# Reading nanobody substitutions against a nuclear transport factor 2 family protein

The target is a nuclear transport factor 2 family protein from Geovibrionaceae.

Target sequence: MTETLTPSEIIQFRAECYRNLDGRGVFSLYSERSELCRFFSEESFHDHFSRQTAGSTHAGVKIVSEQCKGGLAEVKYIEYIHEGALLVSYYSKTALVTEDGQWKILRESREMRKNAITT

Starting nanobody, numbered sequentially like the target: QVQLQESGGGLVQPGGSLRLSCAASGFTISDFDMYWVRQAPEKGLEWVSTIMMDGNKKYYKDSVKGRFTVSRDNAKNTLYLQMNSLKPEDAAQYYCATDVSKSGYIEFYRGQGTQVTVSS

Modelled complex:
């Protein structure tokens, strides 16, 4: 049974999926129109995810803003990621659309925050 | 500095074969998962095949399974797509691609593509 998550809850759930090494969970949050779904099948993403994330760990998300209008949403947030011995952070923006009554990730962008790196 | 250059496209009849090549520079292809994607005129990109960085796991879109084979030559830093039993629906611009993934984001890179045309 599928829960209806808000746009911000989608971003937070994705972070949880990364922490739990749940690649299928990550894949399920993306719109079929997203680049991720155009470059991967579910199975190829699952195998890619299990290997490619081994050198980093998702450390958390801070939601900055959420704007929803009809079937479109935009969430601005900060992501914290351990990359080896470094904690790095990104200012991130995600556009979402509804598909079958659920919010799905369509497009996103990131910029590394220079002053947020902690050693 | 990452560059991907596809080649080997052309015109073939239905049932024919082509072998596409993708020369990579600026990175070592055996350190990354590599993809073939395609785009028919006025359509979106469509995933075709993946070869995992260990070289033994390969995935194919159902419509090409059994007809297409992805492979690579690590010494030449080159990815290949062998396409057999080509059909008109396989006609498209073919791109090789890779990504850089970290927890929380994925960035995709692709070449300029090579055209495959299938006509009677």
């Amino acid at each position: 049974m599928t829960e209806t998550l808000t746009p911000s809850e989608i971003i937070q759930f994705r972070a949880e999926c990364y922490r739990n090494l749940d690649g299928r969970g990550v894949f399920s949050l993306y719109s079929e129109r997203s680049e991720l779904c155009r470059f991967f099948s579910e199975e190829s993403f699952h195998d890619h995810f299990s290997r490619q994330t081994a050198g980093s760990t998702h450390a958390g998300v801070k939601i900055v803003s959420e704007q929803c209008k009809g079937g479109l949403a935009e969430v601005k947030y900060i992501e914290y990621i351990h990359e080896g011995a470094l904690l790095v952070s990104y200012y991130s923006k995600t556009a979402l659309v509804t598909e079958d009554g659920q919010w799905k990730i369509l497009r996103e962008s990131r910029e590394m925050r220079k002053n947020a790196i902690t050693t | 500095q990452v560059q991907l250059q596809e080649s080997g496209g052309g015109l073939v009849q239905p049932g024919g074969s082509l072998r596409l090549s993708c020369a990579a520079s600026g990175f070592t292809i055996s350190d990354f998962d590599m993809y073939w994607v395609r785009q028919a005129p006025e359509k979106g990109l469509e995933w075709v095949s993946t070869i995992m960085m260990d070289g033994n796991k390969k995935y194919y879109k159902d419509s090409v399974k059994g007809r297409f084979t992805v492979s690579r030559d690590n010494a030449k830093n080159t990815l290949y797509l062998q396409m057999n039993s080509l059909k008109p629906e396989d006609a498209a611009q073919y791109y090789c691609a890779t990504d850089v993934s970290k927890s929380g984001y994925i960035e995709f890179y692709r070449g300029q593509g090579t055209q495959v045309t299938v006509s009677s």

Every structure and change in binding described here is predicted, not measured.

## Trial 1: Y to T at position 59, G to D at position 104

Problem: Do these substitutions help or harm predicted binding?

Solution: They harm it, and the parent stays. In CDR2, Y59 touches target E43 and S44 and hydrogen-bonds to D47; in CDR3, G104's backbone bonds to target R110. Threonine may lack the reach, or aspartate may restrict the loop, but the variant cannot be placed reliably.

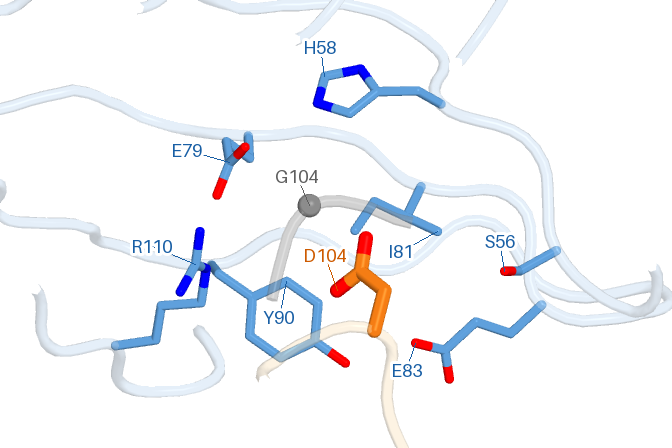
G to D at position 104, overlaid on the parent's pose (old side chain gray, new orange), with target S56, E79 and R110 in blue. The close-ups each come from a single predicted structure, whose polar contacts are dashed; the text goes by what most predictions agree on, which may be fewer bonds.

## Trial 2: D to K at position 33, T to V at position 50

Problem: Would you expect this pair to destabilise the complex?

Solution: Yes, severe destabilisation is predicted, so neither is kept. In CDR1, D33 hydrogen-bonds to target H48 and forms a salt bridge with R51; in CDR2, T50 touches target S44. The new pose is uncertain, but lysine plausibly turns attraction into repulsion.

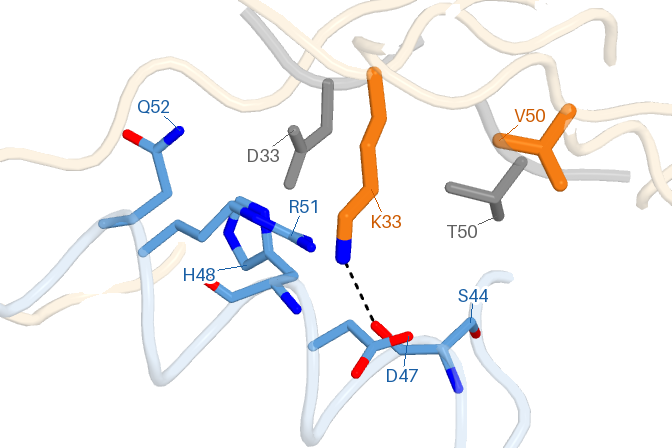
D to K at position 33 and T to V at position 50, with target S44, H48 and R51.

## Trial 3: Y to D at position 35, M to E at position 53

Problem: How should this variant rank against the parent?

Solution: Below it in predicted binding, so the parent stays. Binder Y35 meets target F40 and H48, while M53 lies against target R51. Glutamate might suit that arginine, but aspartate likely replaces an aromatic ring poorly. No dependable pose emerges to check either idea.

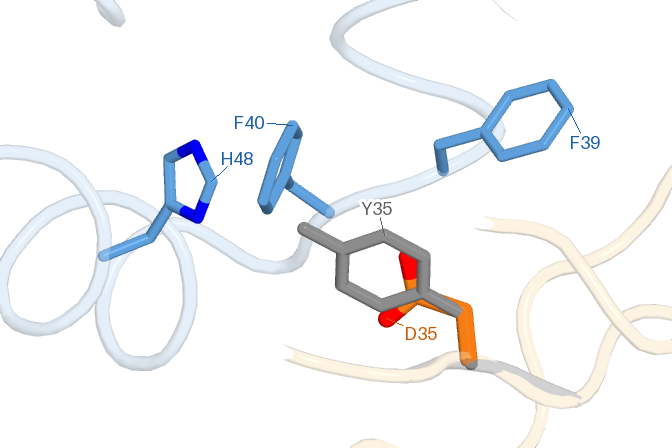
Y to D at position 35, overlaid on the parent's pose, with target F39, F40 and H48.

## Trial 4: D to R at position 33, Y to K at position 105

Problem: Do two positive side chains here help or harm?

Solution: They greatly harm predicted binding and are dropped. Binder D33 pairs with target R51, and Y105 rests on target Y90 and R110. Both replacements could face a repelling arginine, although their placement is unresolved.

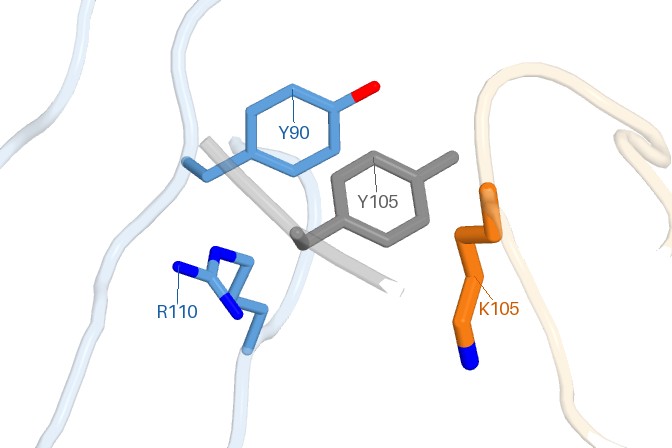
Y to K at position 105, overlaid on the parent's pose, with target Y90 and R110.

## Trial 5: M to W at position 52, M to S at position 53

Problem: Would replacing both CDR2 methionines destabilise the complex?

Solution: No, it is predicted to be much more stable, and this becomes the parent. Binder M52 touches target D47, H48 and R51; W52 keeps only R51, which S53 now just grazes. Tryptophan may offer arginine a better flat surface. Elsewhere, binder Y105 gains contact with target I81 and a hydrogen bond to Y90. Neither substitution can be credited alone.

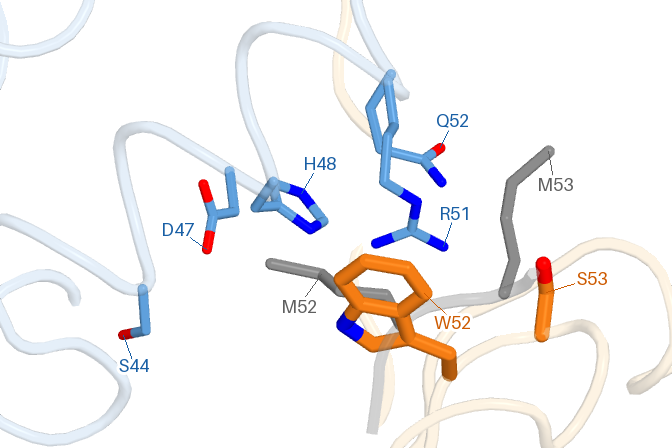
M to W at position 52 and M to S at position 53, with target D47, H48 and R51.

## Trial 6: S to K at position 53, Y to R at position 105

Problem: Where does this variant rank against the parent?

Solution: Far below in predicted binding; it is discarded. Binder R105 trades tyrosine's contacts with target I81 and Y90 for salt bridges to E79 and E108, but sits near target R14 and R110. Binder K53 brushes target R51. Nearby like charges may outweigh the new bridges.

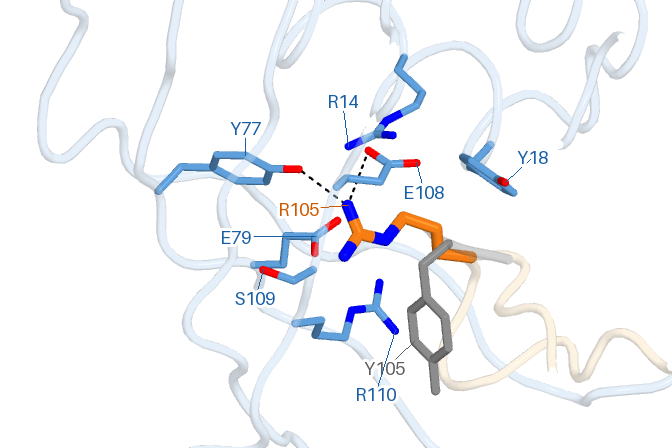
Y to R at position 105, with target R14, E79, E108 and R110.

## Trial 7: S to F at position 53, K to R at position 102

Problem: Does this pair help or harm binding?

Solution: The prediction is harm, so the parent stays. Binder F53, like serine, scarcely reaches target R51. Binder R102 keeps lysine's contact with target E83 and adds a salt bridge. These contacts do not explain the decline.

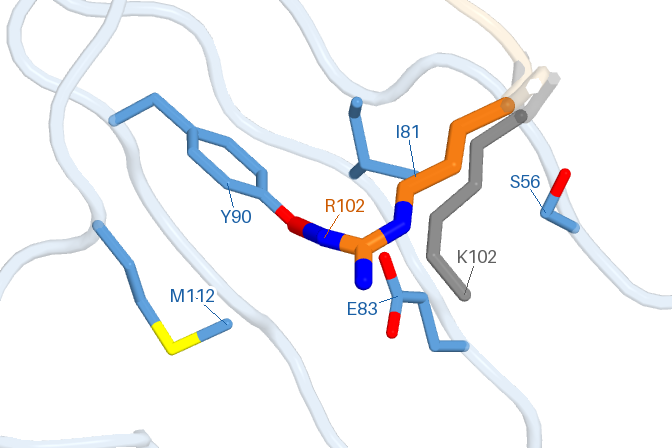
K to R at position 102, with target I81, E83 and Y90.

## Trial 8: W to F at position 52, G to N at position 104

Problem: Should we expect a less stable complex?

Solution: Yes, much less stable by prediction; neither substitution is kept. Binder F52 adds target D47 and H48 to its R51 contact. Where glycine hardly touches, N104 hydrogen-bonds to target R14 and E79. However, binder S103 loses its bonds to target S56 and H58, suggesting a costly loop adjustment.

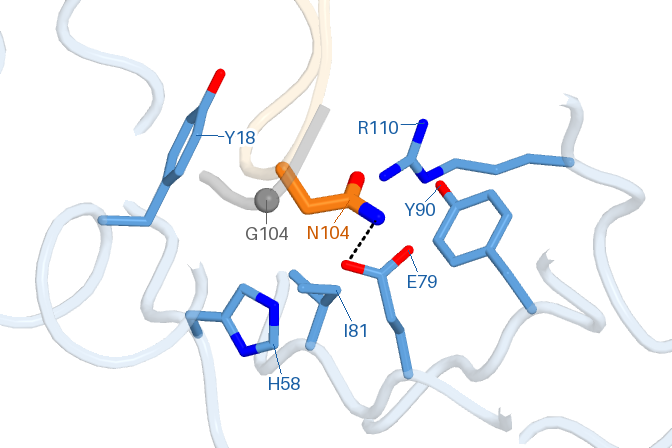
G to N at position 104, with target E79, I81 and Y90.

## Trial 9: S to F at position 101, G to F at position 104

Problem: How does this CDR3 variant rank against the parent?

Solution: Above it in predicted binding, making it the new parent. Binder F101 exchanges serine's hydrogen bond to target H48 for packing against F45, H48, F49, Q52 and T53. Binder F104 reaches target Y18, F49, T53, S56, T57, H58 and I81. Together the rings probably bury surface the small residues leave open. The pose also shifts, and binder K57 gains a salt bridge to target D47.

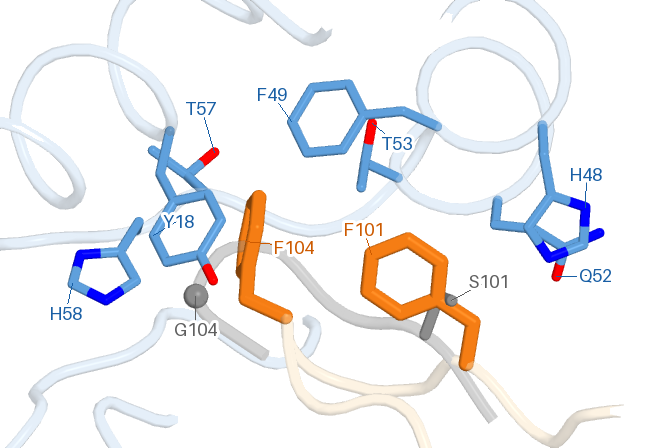
S to F at position 101 and G to F at position 104, with target Y18, F49 and H58.

## Trial 10: A to Y at position 97, F to L at position 101

Problem: Is this CDR3 pair helpful or harmful?

Solution: Harmful to predicted binding, so it is dropped. Binder Y97 touches target F39, as alanine already does. Binder L101 keeps target F49 and Q52 but loses F45, H48 and T53, so leucine may cover too little. Binder K57's salt bridge also disappears.

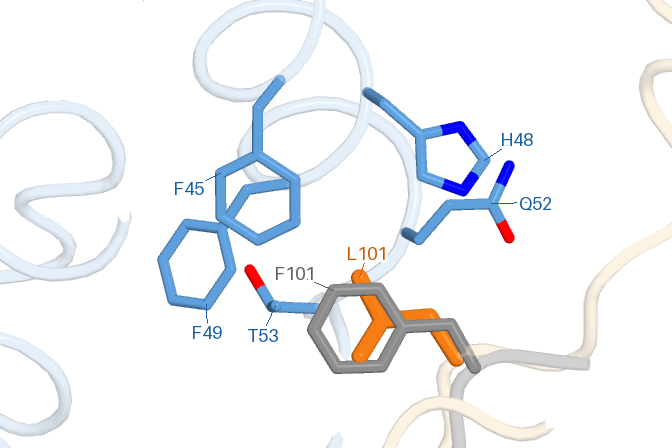
F to L at position 101, with target F45, F49 and Q52.

## Trial 11: K to L at position 57, F to W at position 104

Problem: Would these substitutions destabilise the complex?

Solution: Yes, the predicted loss is large, and the parent stays. Binder L57 cannot preserve the salt bridge to target D47. Binder W104 retains phenylalanine's packing partners and adds target L21, yet binder L45, W52 and Y59 each lose a contact. Lost charge, extra bulk or both could be responsible.

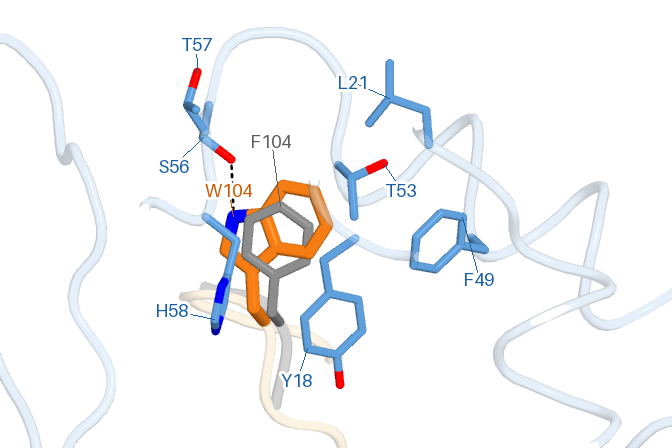
F to W at position 104, with target Y18, L21 and S56.

## Trial 12: D to L at position 99, F to M at position 104

Problem: Where would you place this variant relative to the parent?

Solution: Far below in predicted binding; it is set aside. Binder L99 touches target F40 and H48 but lacks aspartate's hydrogen bond to H48, which binder D33 also loses. Binder M104 gives up target F49 and T53. Polar anchoring and packing may both suffer.

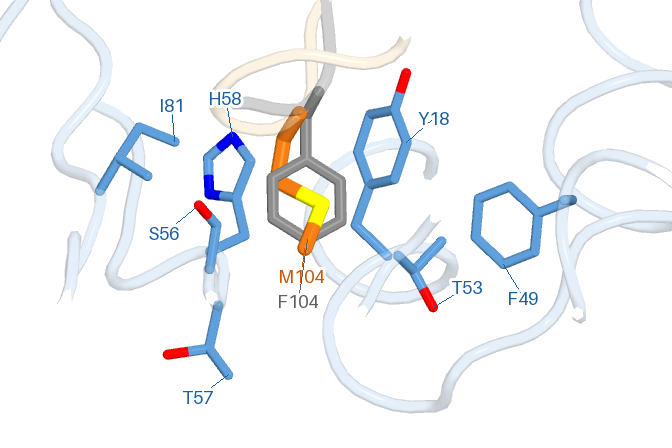
F to M at position 104, with target Y18, F49 and T53.

## Trial 13: T to I at position 50, Y to R at position 59

Problem: Do these CDR2 substitutions help or harm?

Solution: They sharply harm predicted binding and are dropped. Binder T50 only skims the target, and I50 makes no lasting contact. Binder Y59 lies across target E43, S44 and D47, hydrogen-bonding to the last, whereas R59 just grazes D47. Opposite charge apparently cannot replace the ring's fit.

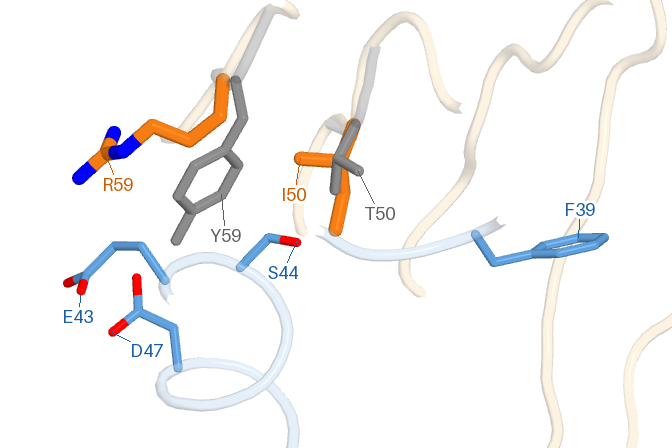
T to I at position 50 and Y to R at position 59, with target E43, S44 and D47.

## Trial 14: D to Q at position 99, F to L at position 104

Problem: Would you expect this pair to loosen the complex?

Solution: Yes, strong destabilisation is predicted, so the parent stays. Binder Q99 preserves the hydrogen bond to target H48 but removes a charge. Like methionine, binder L104 misses target F49 and T53. That recurring loss suggests the ring matters, though position 99 changes both times.

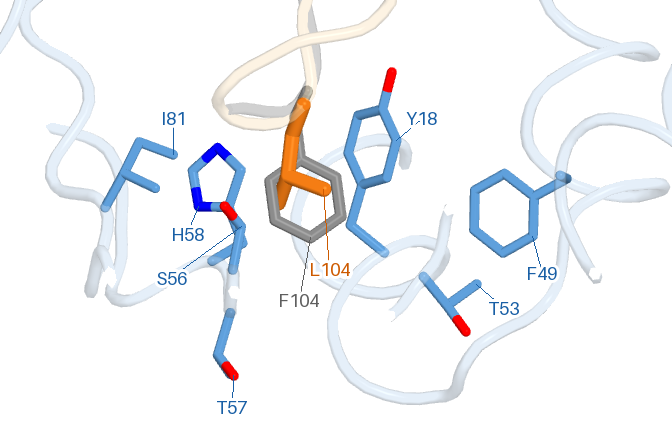
F to L at position 104, with target Y18, F49 and T53.

## Trial 15: I to F at position 29, D to N at position 31

Problem: How should this CDR1 variant rank against the parent?

Solution: Above it in predicted binding, and both substitutions carry forward. Neither position holds a contact with the target before or after, and binder W52 loses one with target D47. The contacts leave the gain unexplained; an effect on loop shape is one possibility.

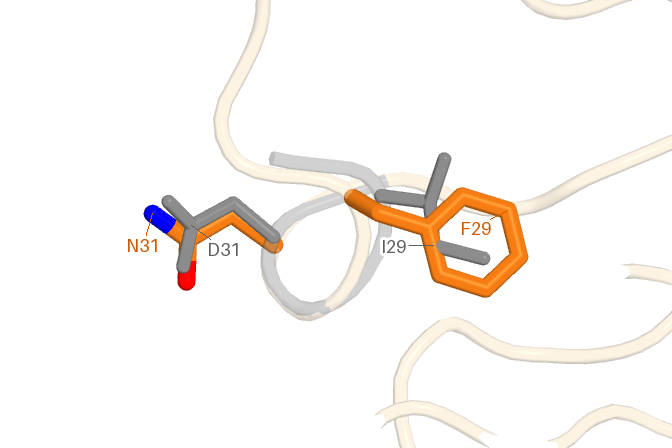
I to F at position 29 and D to N at position 31, with no target residue near enough to draw.

## Trial 16: Y to F at position 35, I to V at position 106

Problem: Does trimming these side chains help or harm?

Solution: It harms predicted binding, and the parent stays. Binder F35 still touches target F40 without the hydroxyl. Binder V106 loses isoleucine's contact with target F40 and only brushes L36. Thinner hydrophobic packing may contribute, although the hydroxyl could matter too.

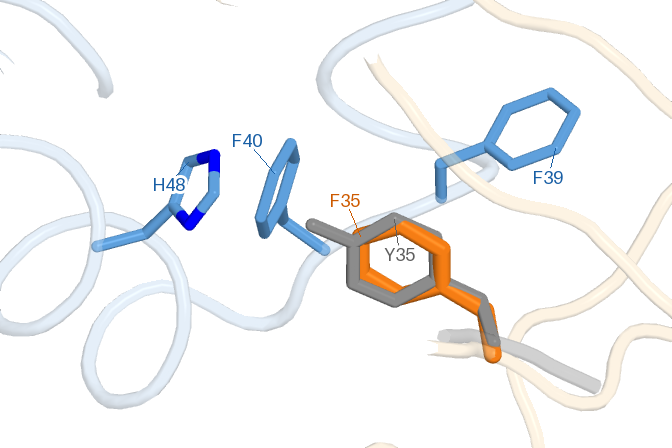
Y to F at position 35, with target F39, F40 and H48.

## What this target wants from a binder

The best design comes from trial 15 and is predicted to bind far better than the start. It carries F29, N31, W52, S53, F101 and F104.

Final sequence: QVQLQESGGGLVQPGGSLRLSCAASGFTFSNFDMYWVRQAPEKGLEWVSTIWSDGNKKYYKDSVKGRFTVSRDNAKNTLYLQMNSLKPEDAAQYYCATDVFKSFYIEFYRGQGTQVTVSS

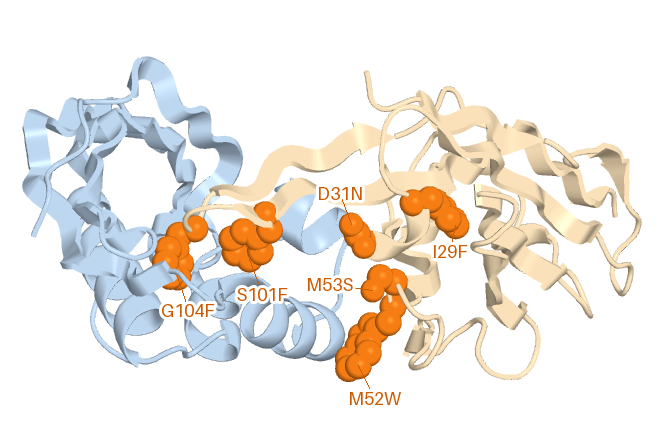
The final complex, with the target pale blue, the binder pale orange and side chains that differ from the start as orange spheres.

The predictions favor phenylalanines at binder positions 101 and 104, covering the surface around target Y18, F45 and F49. They also favor retaining the hydrophobic enclosure of target F39 and F40 by binder Y35, I106, F108 and framework residues V37, L45 and W47.

Around target H48 and R51, the preferred combination is acidic D33 and D99, aromatic W52 and small S53 on the binder. Binder K57 and Y59 supply a positive charge and a hydrogen bond to target D47, while binder Y105 lies against target R110. Binder F29 and N31 are favored together without direct contact.

The predictions argue against positive charge at binder positions 33 and 105, near target arginines, and against removing rings at 35, 59, 101 or 104. Because every substitution is tried with a partner, these preferences for single positions remain inferences.